Designing a nanobody against ribosomal protein uL23

The target is the bacterial large ribosomal subunit protein uL23.

Target sequence: MKDPRQVLRTLLISEKSLASRAKNNDYVFEVDRNANKIDIKNAIEKLYNVKVEKVMTMNNPGKQRRMGRYRPGYTPEWKKAIVKLAKDQKIQEFENL

Starting nanobody, numbered sequentially along the chain: QVQLQESGGGLVQPGGSLRLSCAASGRTISTYNMSWFRQAPGKEREFVAVAFKGGGDTFYADSVQGRFTVSRDDAKNTVYLQMNSLKPEDTAVYYCAIIAQDESGYLRWYWGQGTQVTVSA

Predicted complex (target, then binder):
């Protein structure tokens, strides 16, 4: 099991993620690229003392660069996690969003 | 740990402009989203704007969209909030903030001390 201290990188804030939180009670994170769904669930539950209902992950390739064709863009890939909490559960640290 | 110091607040007439600065130390902001929040007396702290890491992208609360512009200068480790067409409703203490891990891996907000903006006739 991956060290919970090394799983979460940041909370993703956008109009889309805030709407999804209100509608689906989920939170969107950037996470360590090597973390799996079990690692992410365990880290969230341990760190925030909440119950996680579902975790979805996706590997994002990073931003594409549309500059010249000499070399592709170098924005590194990153892993996104959508974490749905059980009903009536909230992460208080992020309630002011 | 990170320290955030806001400056640039003051008293301004409605329709006026102010530019807030937030100088960061202890961490390089290039890897963090830099956010602005505000808190009016008797109200909860509310989101204002964010300048995403990686350059270019921003997001604003509806109440300030089109009037406020957030920007960042990663070389100076500083984020800015240009506030135009100010209204009395914009009166608040403005805070710079980032989300970062603490020693336990817990993602949390780190806040500056705040700078007062007062918009009055």
């Amino acid at each position: 099991m991956k060290d919970p201290r090394q799983v979460l990188r940041t909370l993703l804030i956008s109009e889309k993620s805030l709407a999804s939180r209100a509608k689906n009670n989920d939170y969107v994170f950037e996470v360590d690229r090597n973390a799996n769904k079990i690692d992410i669930k365990n880290a969230i539950e341990k760190l925030y003392n909440v119950k996680v209902e579902k975790v979805m992950t996706m590997n994002n390739p990073g931003k594409q660069r549309r500059m010249g064709r000499y070399r592709p863009g170098y924005t590194p890939e990153w892993k996104k996690a959508i974490v749905k909490l059980a009903k009536d559960q909230k992460i208080q640290e992020f309630e002011n969003l | 740990q990170v320290q955030l110091q806001e400056s640039g607040g003051g008293l301004v007439q409605p329709g006026g402009s102010l530019r807030l600065s937030c100088a960061a130390s202890g961490r390089t902001i290039s890897t963090y989203n830099m956010s602005w929040f505000r808190q009016a007396p008797g109200k909860e702290r509310e989101f204002v704007a964010v300048a995403f890491k990686g350059g270019g992208d921003t997001f604003y609360a509806d109440s300030v969209q089109g009037r406020f512009t957030v920007s960042r200068d990663d070389a100076k480790n500083t984020v800015y909030l240009q506030m135009n067409s100010l209204k009395p409703e914009d009166t608040a203490v403005y805070y710079c903030a980032i989300i970062a891990q603490d020693e336990s891996g817990y993602l949390r907000w780190y806040w500056g001390q705040g700078t007062q903006v007062t918009v009055s006739a």

All structures and binding outcomes here come from prediction, and none has been measured.

The first design swaps the binder's leucine 107 to phenylalanine, a predicted loss against the starting nanobody. Leu107, in CDR3, lies against the target's Leu8, Arg9, Thr10 and Phe29, and its backbone hydrogen-bonds to Tyr48. With phenylalanine, the complex cannot be modelled reliably. The rigid ring may be too bulky for a site that leucine fills well.

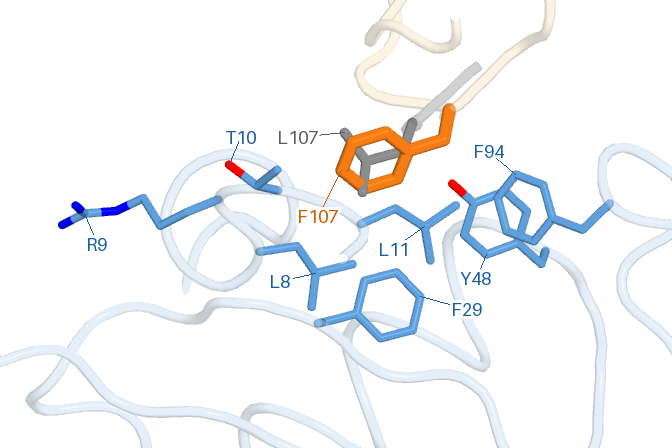
Leucine 107 to phenylalanine near the target's Arg9, Phe29 and Tyr48, with the old side chain gray, the new one orange and target residues blue. Throughout, dashed lines are the polar contacts of just the one model drawn; only those that persist from model to model count as bonds in the text.

Swapping lysine 53 to asparagine is expected to hurt. This CDR2 lysine forms a salt bridge with the target's Glu30, and the variant has no dependable binding position. Asparagine is short and neutral, so it probably lacks both the reach and the charge for that pairing.

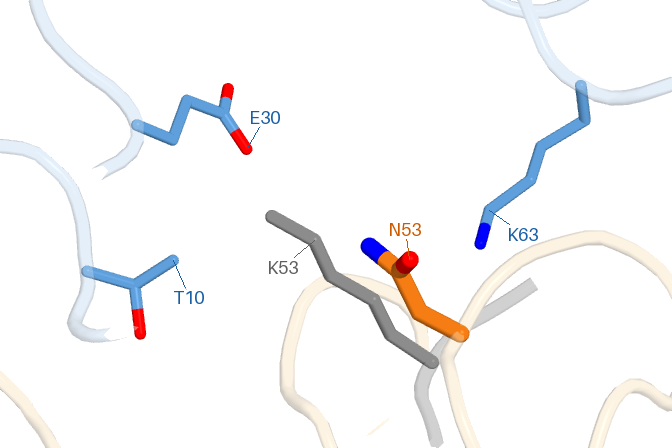
Lysine 53 to asparagine, with the target's Thr10, Glu30 and Lys63.

Tryptophan 109 to valine brings a large predicted gain. The CDR3 tryptophan rests on the target's Ile13 and Leu97, whereas valine rests on Phe94 and Leu97 and keeps the backbone hydrogen bond to Glu93. Elsewhere, the binder's Phe52 leaves Ile13 as Ile99 meets it, Phe47 reaches the target's Leu18, and Arg108 gains a salt bridge with Glu93. The smaller side chain seems to let the surfaces settle together. This design becomes the running best.

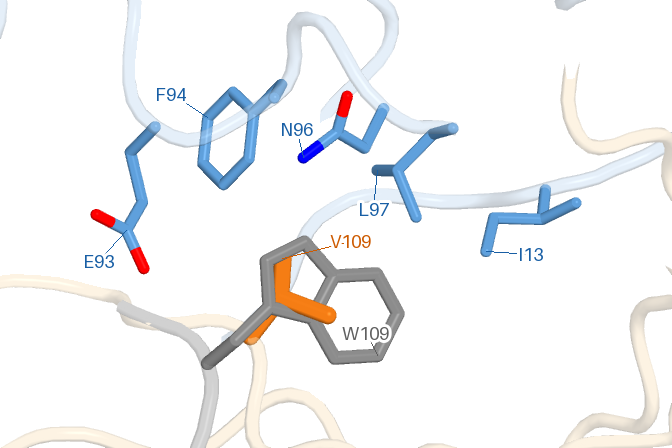
Tryptophan 109 to valine, with the target's Ile13, Glu93, Phe94 and Leu97.

Next comes lysine 53 to isoleucine, a predicted loss. The salt bridge with the target's Glu30 disappears, and isoleucine finds no lasting partner. The binder's Tyr106 also loses a hydrogen bond to the backbone of Leu47. Neither a neutral polar group nor a hydrocarbon replaces lysine, which points to its charge.

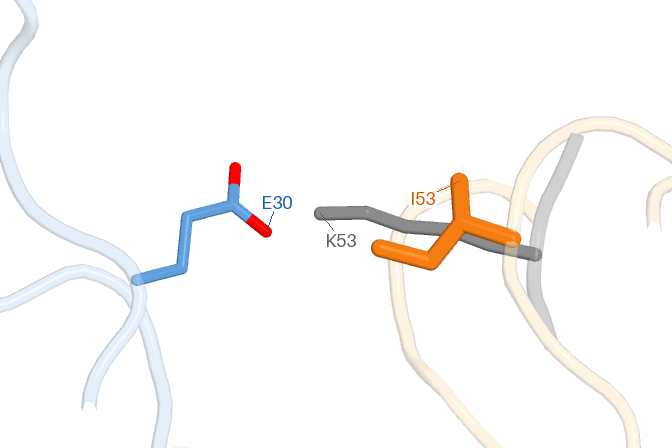
Lysine 53 to isoleucine, with the target's Glu30.

Leucine 107 to arginine is expected to hurt badly. In the running best, this leucine touches the target's Phe94 as well as its earlier partners, while the variant yields no trustworthy complex. Arginine would bring a long, charged side chain among hydrophobic groups and near the target's Arg9, so both size and charge may count against it.

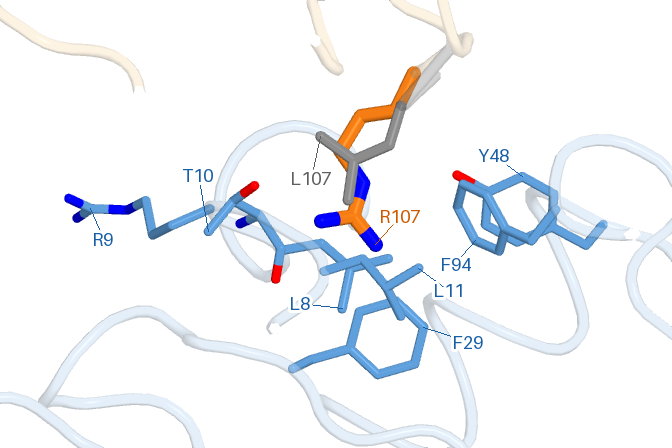
Leucine 107 to arginine, laid onto the earlier design's pose, with the target's Arg9, Phe29, Tyr48 and Phe94.

A swap of glycine 105 to arginine gives a large predicted loss. This CDR3 glycine only grazes the target's Arg5 and Leu47, yet without it the binder cannot be placed with confidence. The loop may need glycine's backbone freedom, or there may be no room for a large positive group beside Arg5.

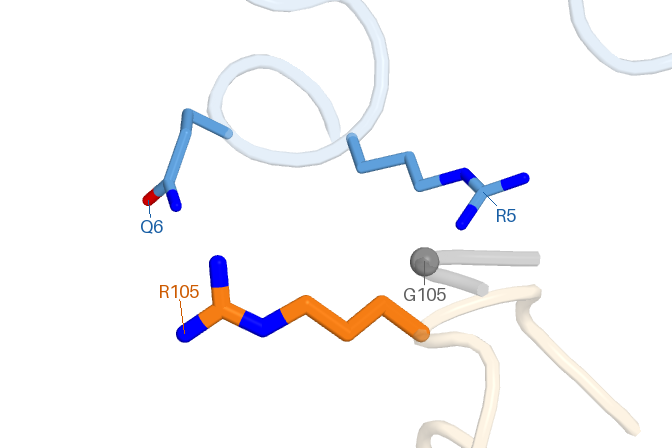
Glycine 105 to arginine, with the target's Arg5 and Gln6.

Changing glutamine 101 to arginine is expected to help. Both residues hydrogen-bond from CDR3 to the backbone of the target's Arg5 and Leu8, but arginine also lies against Arg5. That added packing may outweigh the like charges and the contacts lost elsewhere: the binder's Tyr106 drops its hydrogen bond to Leu47, Leu107 leaves Leu8, and Arg108 stops packing against Glu93. The swap joins Val109 in the running best.

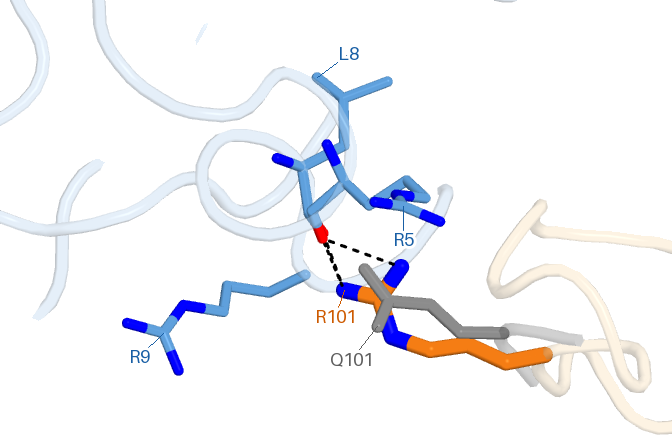
Glutamine 101 to arginine, with the target's Arg5, Leu8 and Arg9.

With phenylalanine 52 to leucine, the result is a predicted gain. The CDR2 ring only brushes the target's Ile13 by this stage, and leucine makes no consistent contact at all. The contacts do not explain the improvement. Leu52 is carried forward.

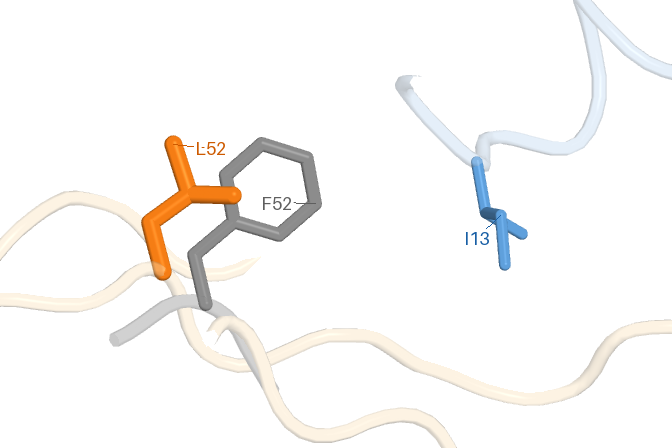
Phenylalanine 52 to leucine, with the target's Ile13.

Tyrosine 106 to arginine is expected to help. The CDR3 tyrosine leans on the target's Leu47. Arginine lies along both Leu47 and Tyr48 and forms a salt bridge with Glu93, although the binder's Ser104 loses a backbone hydrogen bond to Arg5. Arginine's hydrocarbon stem and charged tip plausibly suit a spot where a hydrophobic helix surface adjoins an acid. This design is the new running best.

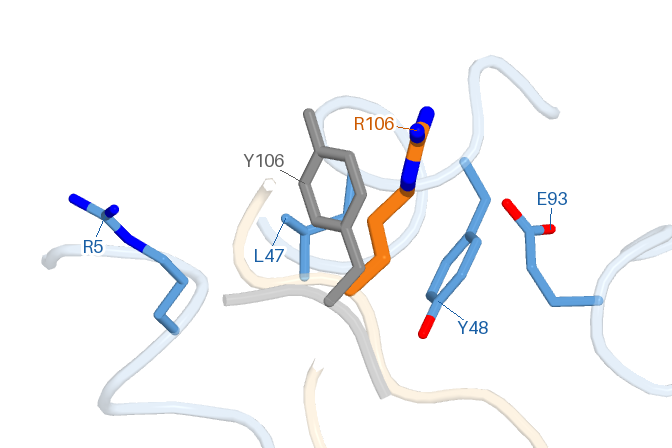
Tyrosine 106 to arginine, with the target's Leu47, Tyr48 and Glu93.

In CDR1, asparagine 33 to histidine is a predicted loss. Asparagine skims the target's Thr10 and Leu12, and histidine skims these and Glu30 without forming a firm interaction. Such faint contacts leave the cause unclear, and Asn33 stays.

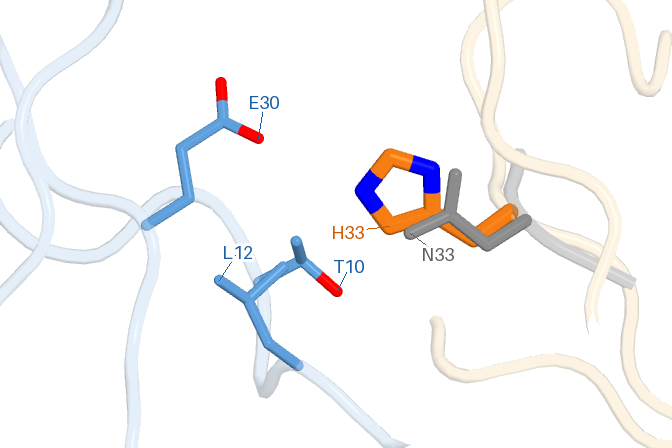
Asparagine 33 to histidine, with the target's Thr10, Leu12 and Glu30.

Swapping arginine 101 to tyrosine leaves predicted binding about the same. Tyrosine keeps the packing against the target's Arg5 and the hydrogen bond to the Leu8 backbone. The bond to the Arg5 backbone goes, as does the contact between the binder's Leu107 and Arg9. Packing combined with a hydrogen-bond donor seems to matter more here than charge. The running best keeps arginine.

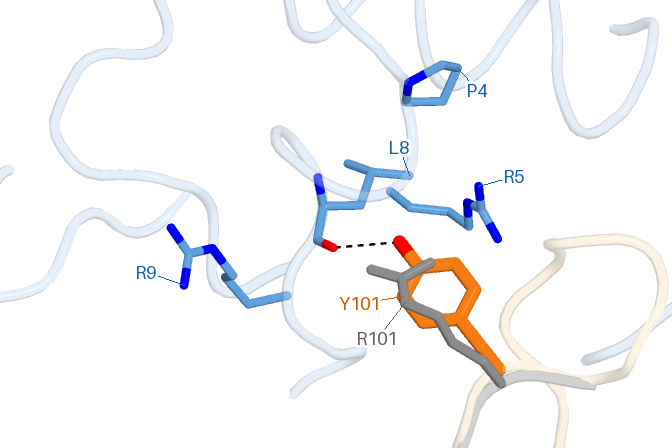
Arginine 101 to tyrosine, with the target's Pro4, Arg5, Leu8 and Arg9.

Isoleucine 99 to leucine is expected to hurt. Both isomers sit against the target's Leu11 and Ile13, and leucine adds Phe94. However, the binder's Leu107 loses its hold on Arg9 and Phe29. Moving the branch point may unsettle this other part of CDR3, costing more than the new contact returns.

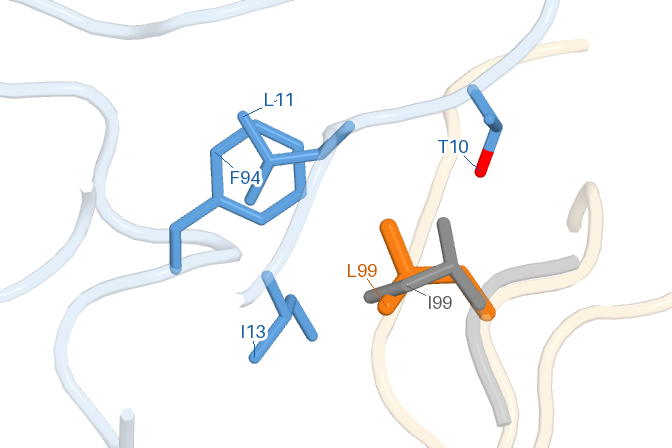
Isoleucine 99 to leucine, with the target's Leu11, Ile13 and Phe94.

Little change is predicted for arginine 108 to lysine. Each packs against the target's Glu93, so either long, positive side chain appears adequate at this CDR3 position. Arg108 is retained.

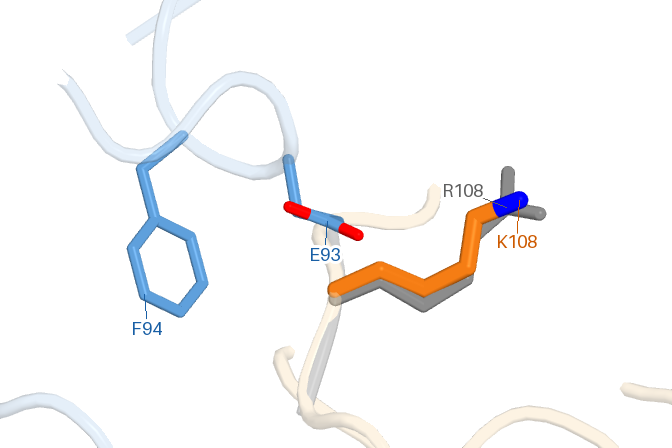
Arginine 108 to lysine, with the target's Glu93 and Phe94.

Glycine 105 to arginine, now made on the current running best, is a large predicted loss. Where glycine lightly touches the target's Arg5 and Leu47, arginine finds no stable partner, and the binder shifts position. Its Arg101, Arg106 and Arg108 lose their packing against Arg5, Tyr48 and Glu93, respectively. Both attempts suggest that this part of the loop cannot take so large a side chain.

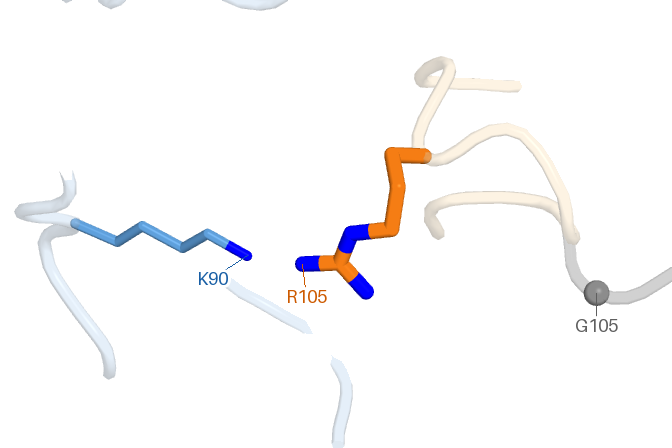
Glycine 105 to arginine, with the old binder laid onto the new pose and the target's Lys90 drawn.

The swap of glycine 56 to threonine is predicted to be roughly neutral. Neither residue makes regular contact with the target, which probably explains the tolerance at this CDR2 position. Glycine stays.

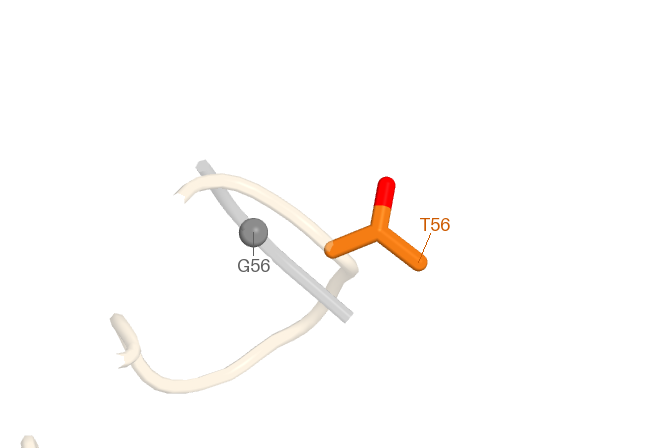
Glycine 56 to threonine, with the old binder laid onto the new pose and no target residue close enough to draw.

Aspartate 57 to glycine is expected to hurt severely. This CDR2 aspartate forms a salt bridge with the target's Lys63 in the starting design, but only just reaches it in the running best. Even so, the glycine variant has no reliable docked position. So light a contact does not account for the loss, though aspartate may support the loop's shape or attract nearby positive charge.

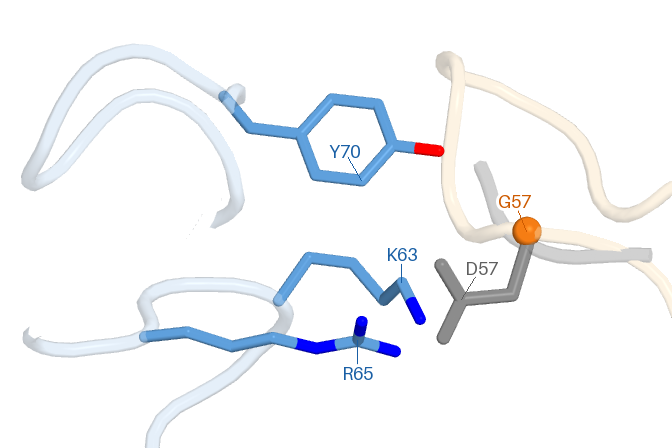
Aspartate 57 to glycine, laid onto the earlier design's pose, with the target's Lys63, Arg65 and Tyr70.

Aspartate 57 to tyrosine comes out as a large predicted loss. The binder moves, and instead of sitting near the target's Lys63, the new residue packs against and hydrogen-bonds to Arg5. The binder's Leu107 loses Arg9, and its Trp111 loses Asn96. Since both a smaller and a larger neutral residue fare badly, aspartate itself may help hold the original orientation.

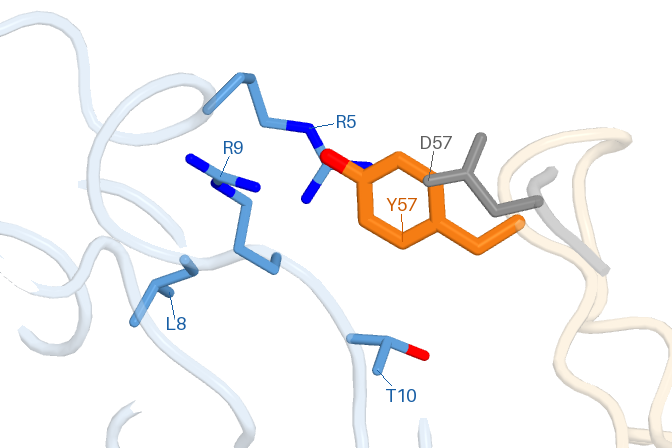
Aspartate 57 to tyrosine, with the old binder laid onto the new pose and the target's Arg5, Leu8, Arg9 and Thr10 drawn.

Lysine 53 to arginine makes no real difference to predicted binding. Arginine preserves the salt bridge with the target's Glu30, which supports the idea that this position needs a long, positive side chain. The running best keeps lysine.

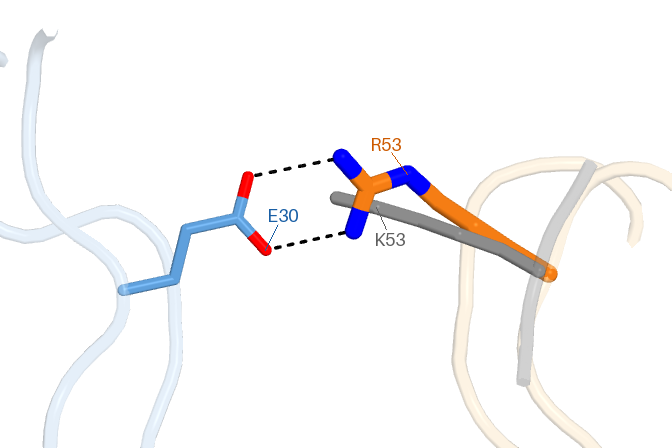
Lysine 53 to arginine, with the target's Glu30.

The best design overall carries Leu52, Arg101, Arg106 and Val109. It represents a large predicted gain over the start, and its interface is modelled with confidence.

Final sequence: QVQLQESGGGLVQPGGSLRLSCAASGRTISTYNMSWFRQAPGKEREFVAVALKGGGDTFYADSVQGRFTVSRDDAKNTVYLQMNSLKPEDTAVYYCAIIARDESGRLRVYWGQGTQVTVSA

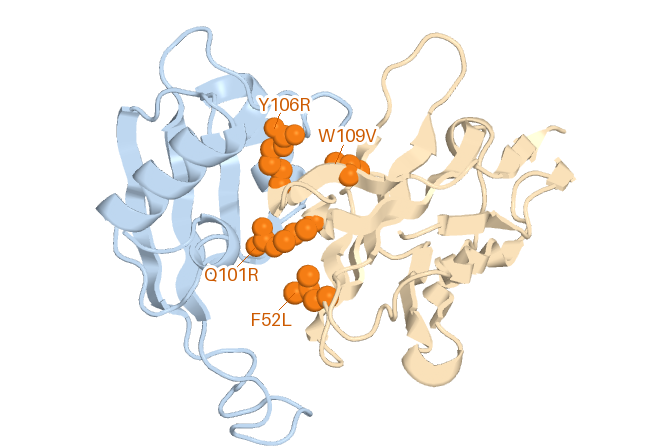
The whole final complex, with the target pale blue, the binder pale orange and the side chains that differ from the start as orange spheres.

For this target, the predictions favor a CDR3 with closely fitted aliphatic side chains: isoleucine at 99 against the target's Leu11 and Ile13, leucine at 107 against Arg9, Thr10, Phe29 and Phe94, and valine at 109 against Phe94 and Leu97. The binder's framework residues Phe37, Phe47 and Trp111 extend this surface over Ile13, Leu18 and Leu97, though none is varied here.

Around that core, the predictions favor lysine or arginine at binder position 53 for the target's Glu30, arginine at 106 for Leu47, Tyr48 and Glu93, and either positive residue at 108. Position 101 suits arginine or tyrosine, which pack against the target's Arg5 and hydrogen-bond to nearby backbone. Leucine is preferred to phenylalanine at 52, and 56 tolerates threonine.

The changes they disfavor are bulk at 107 or 109, leucine at 99, histidine at 33, a neutral residue at 53, and replacement of Gly105 or Asp57. Those last two hardly touch the target, yet every swap tried at either is a large predicted loss.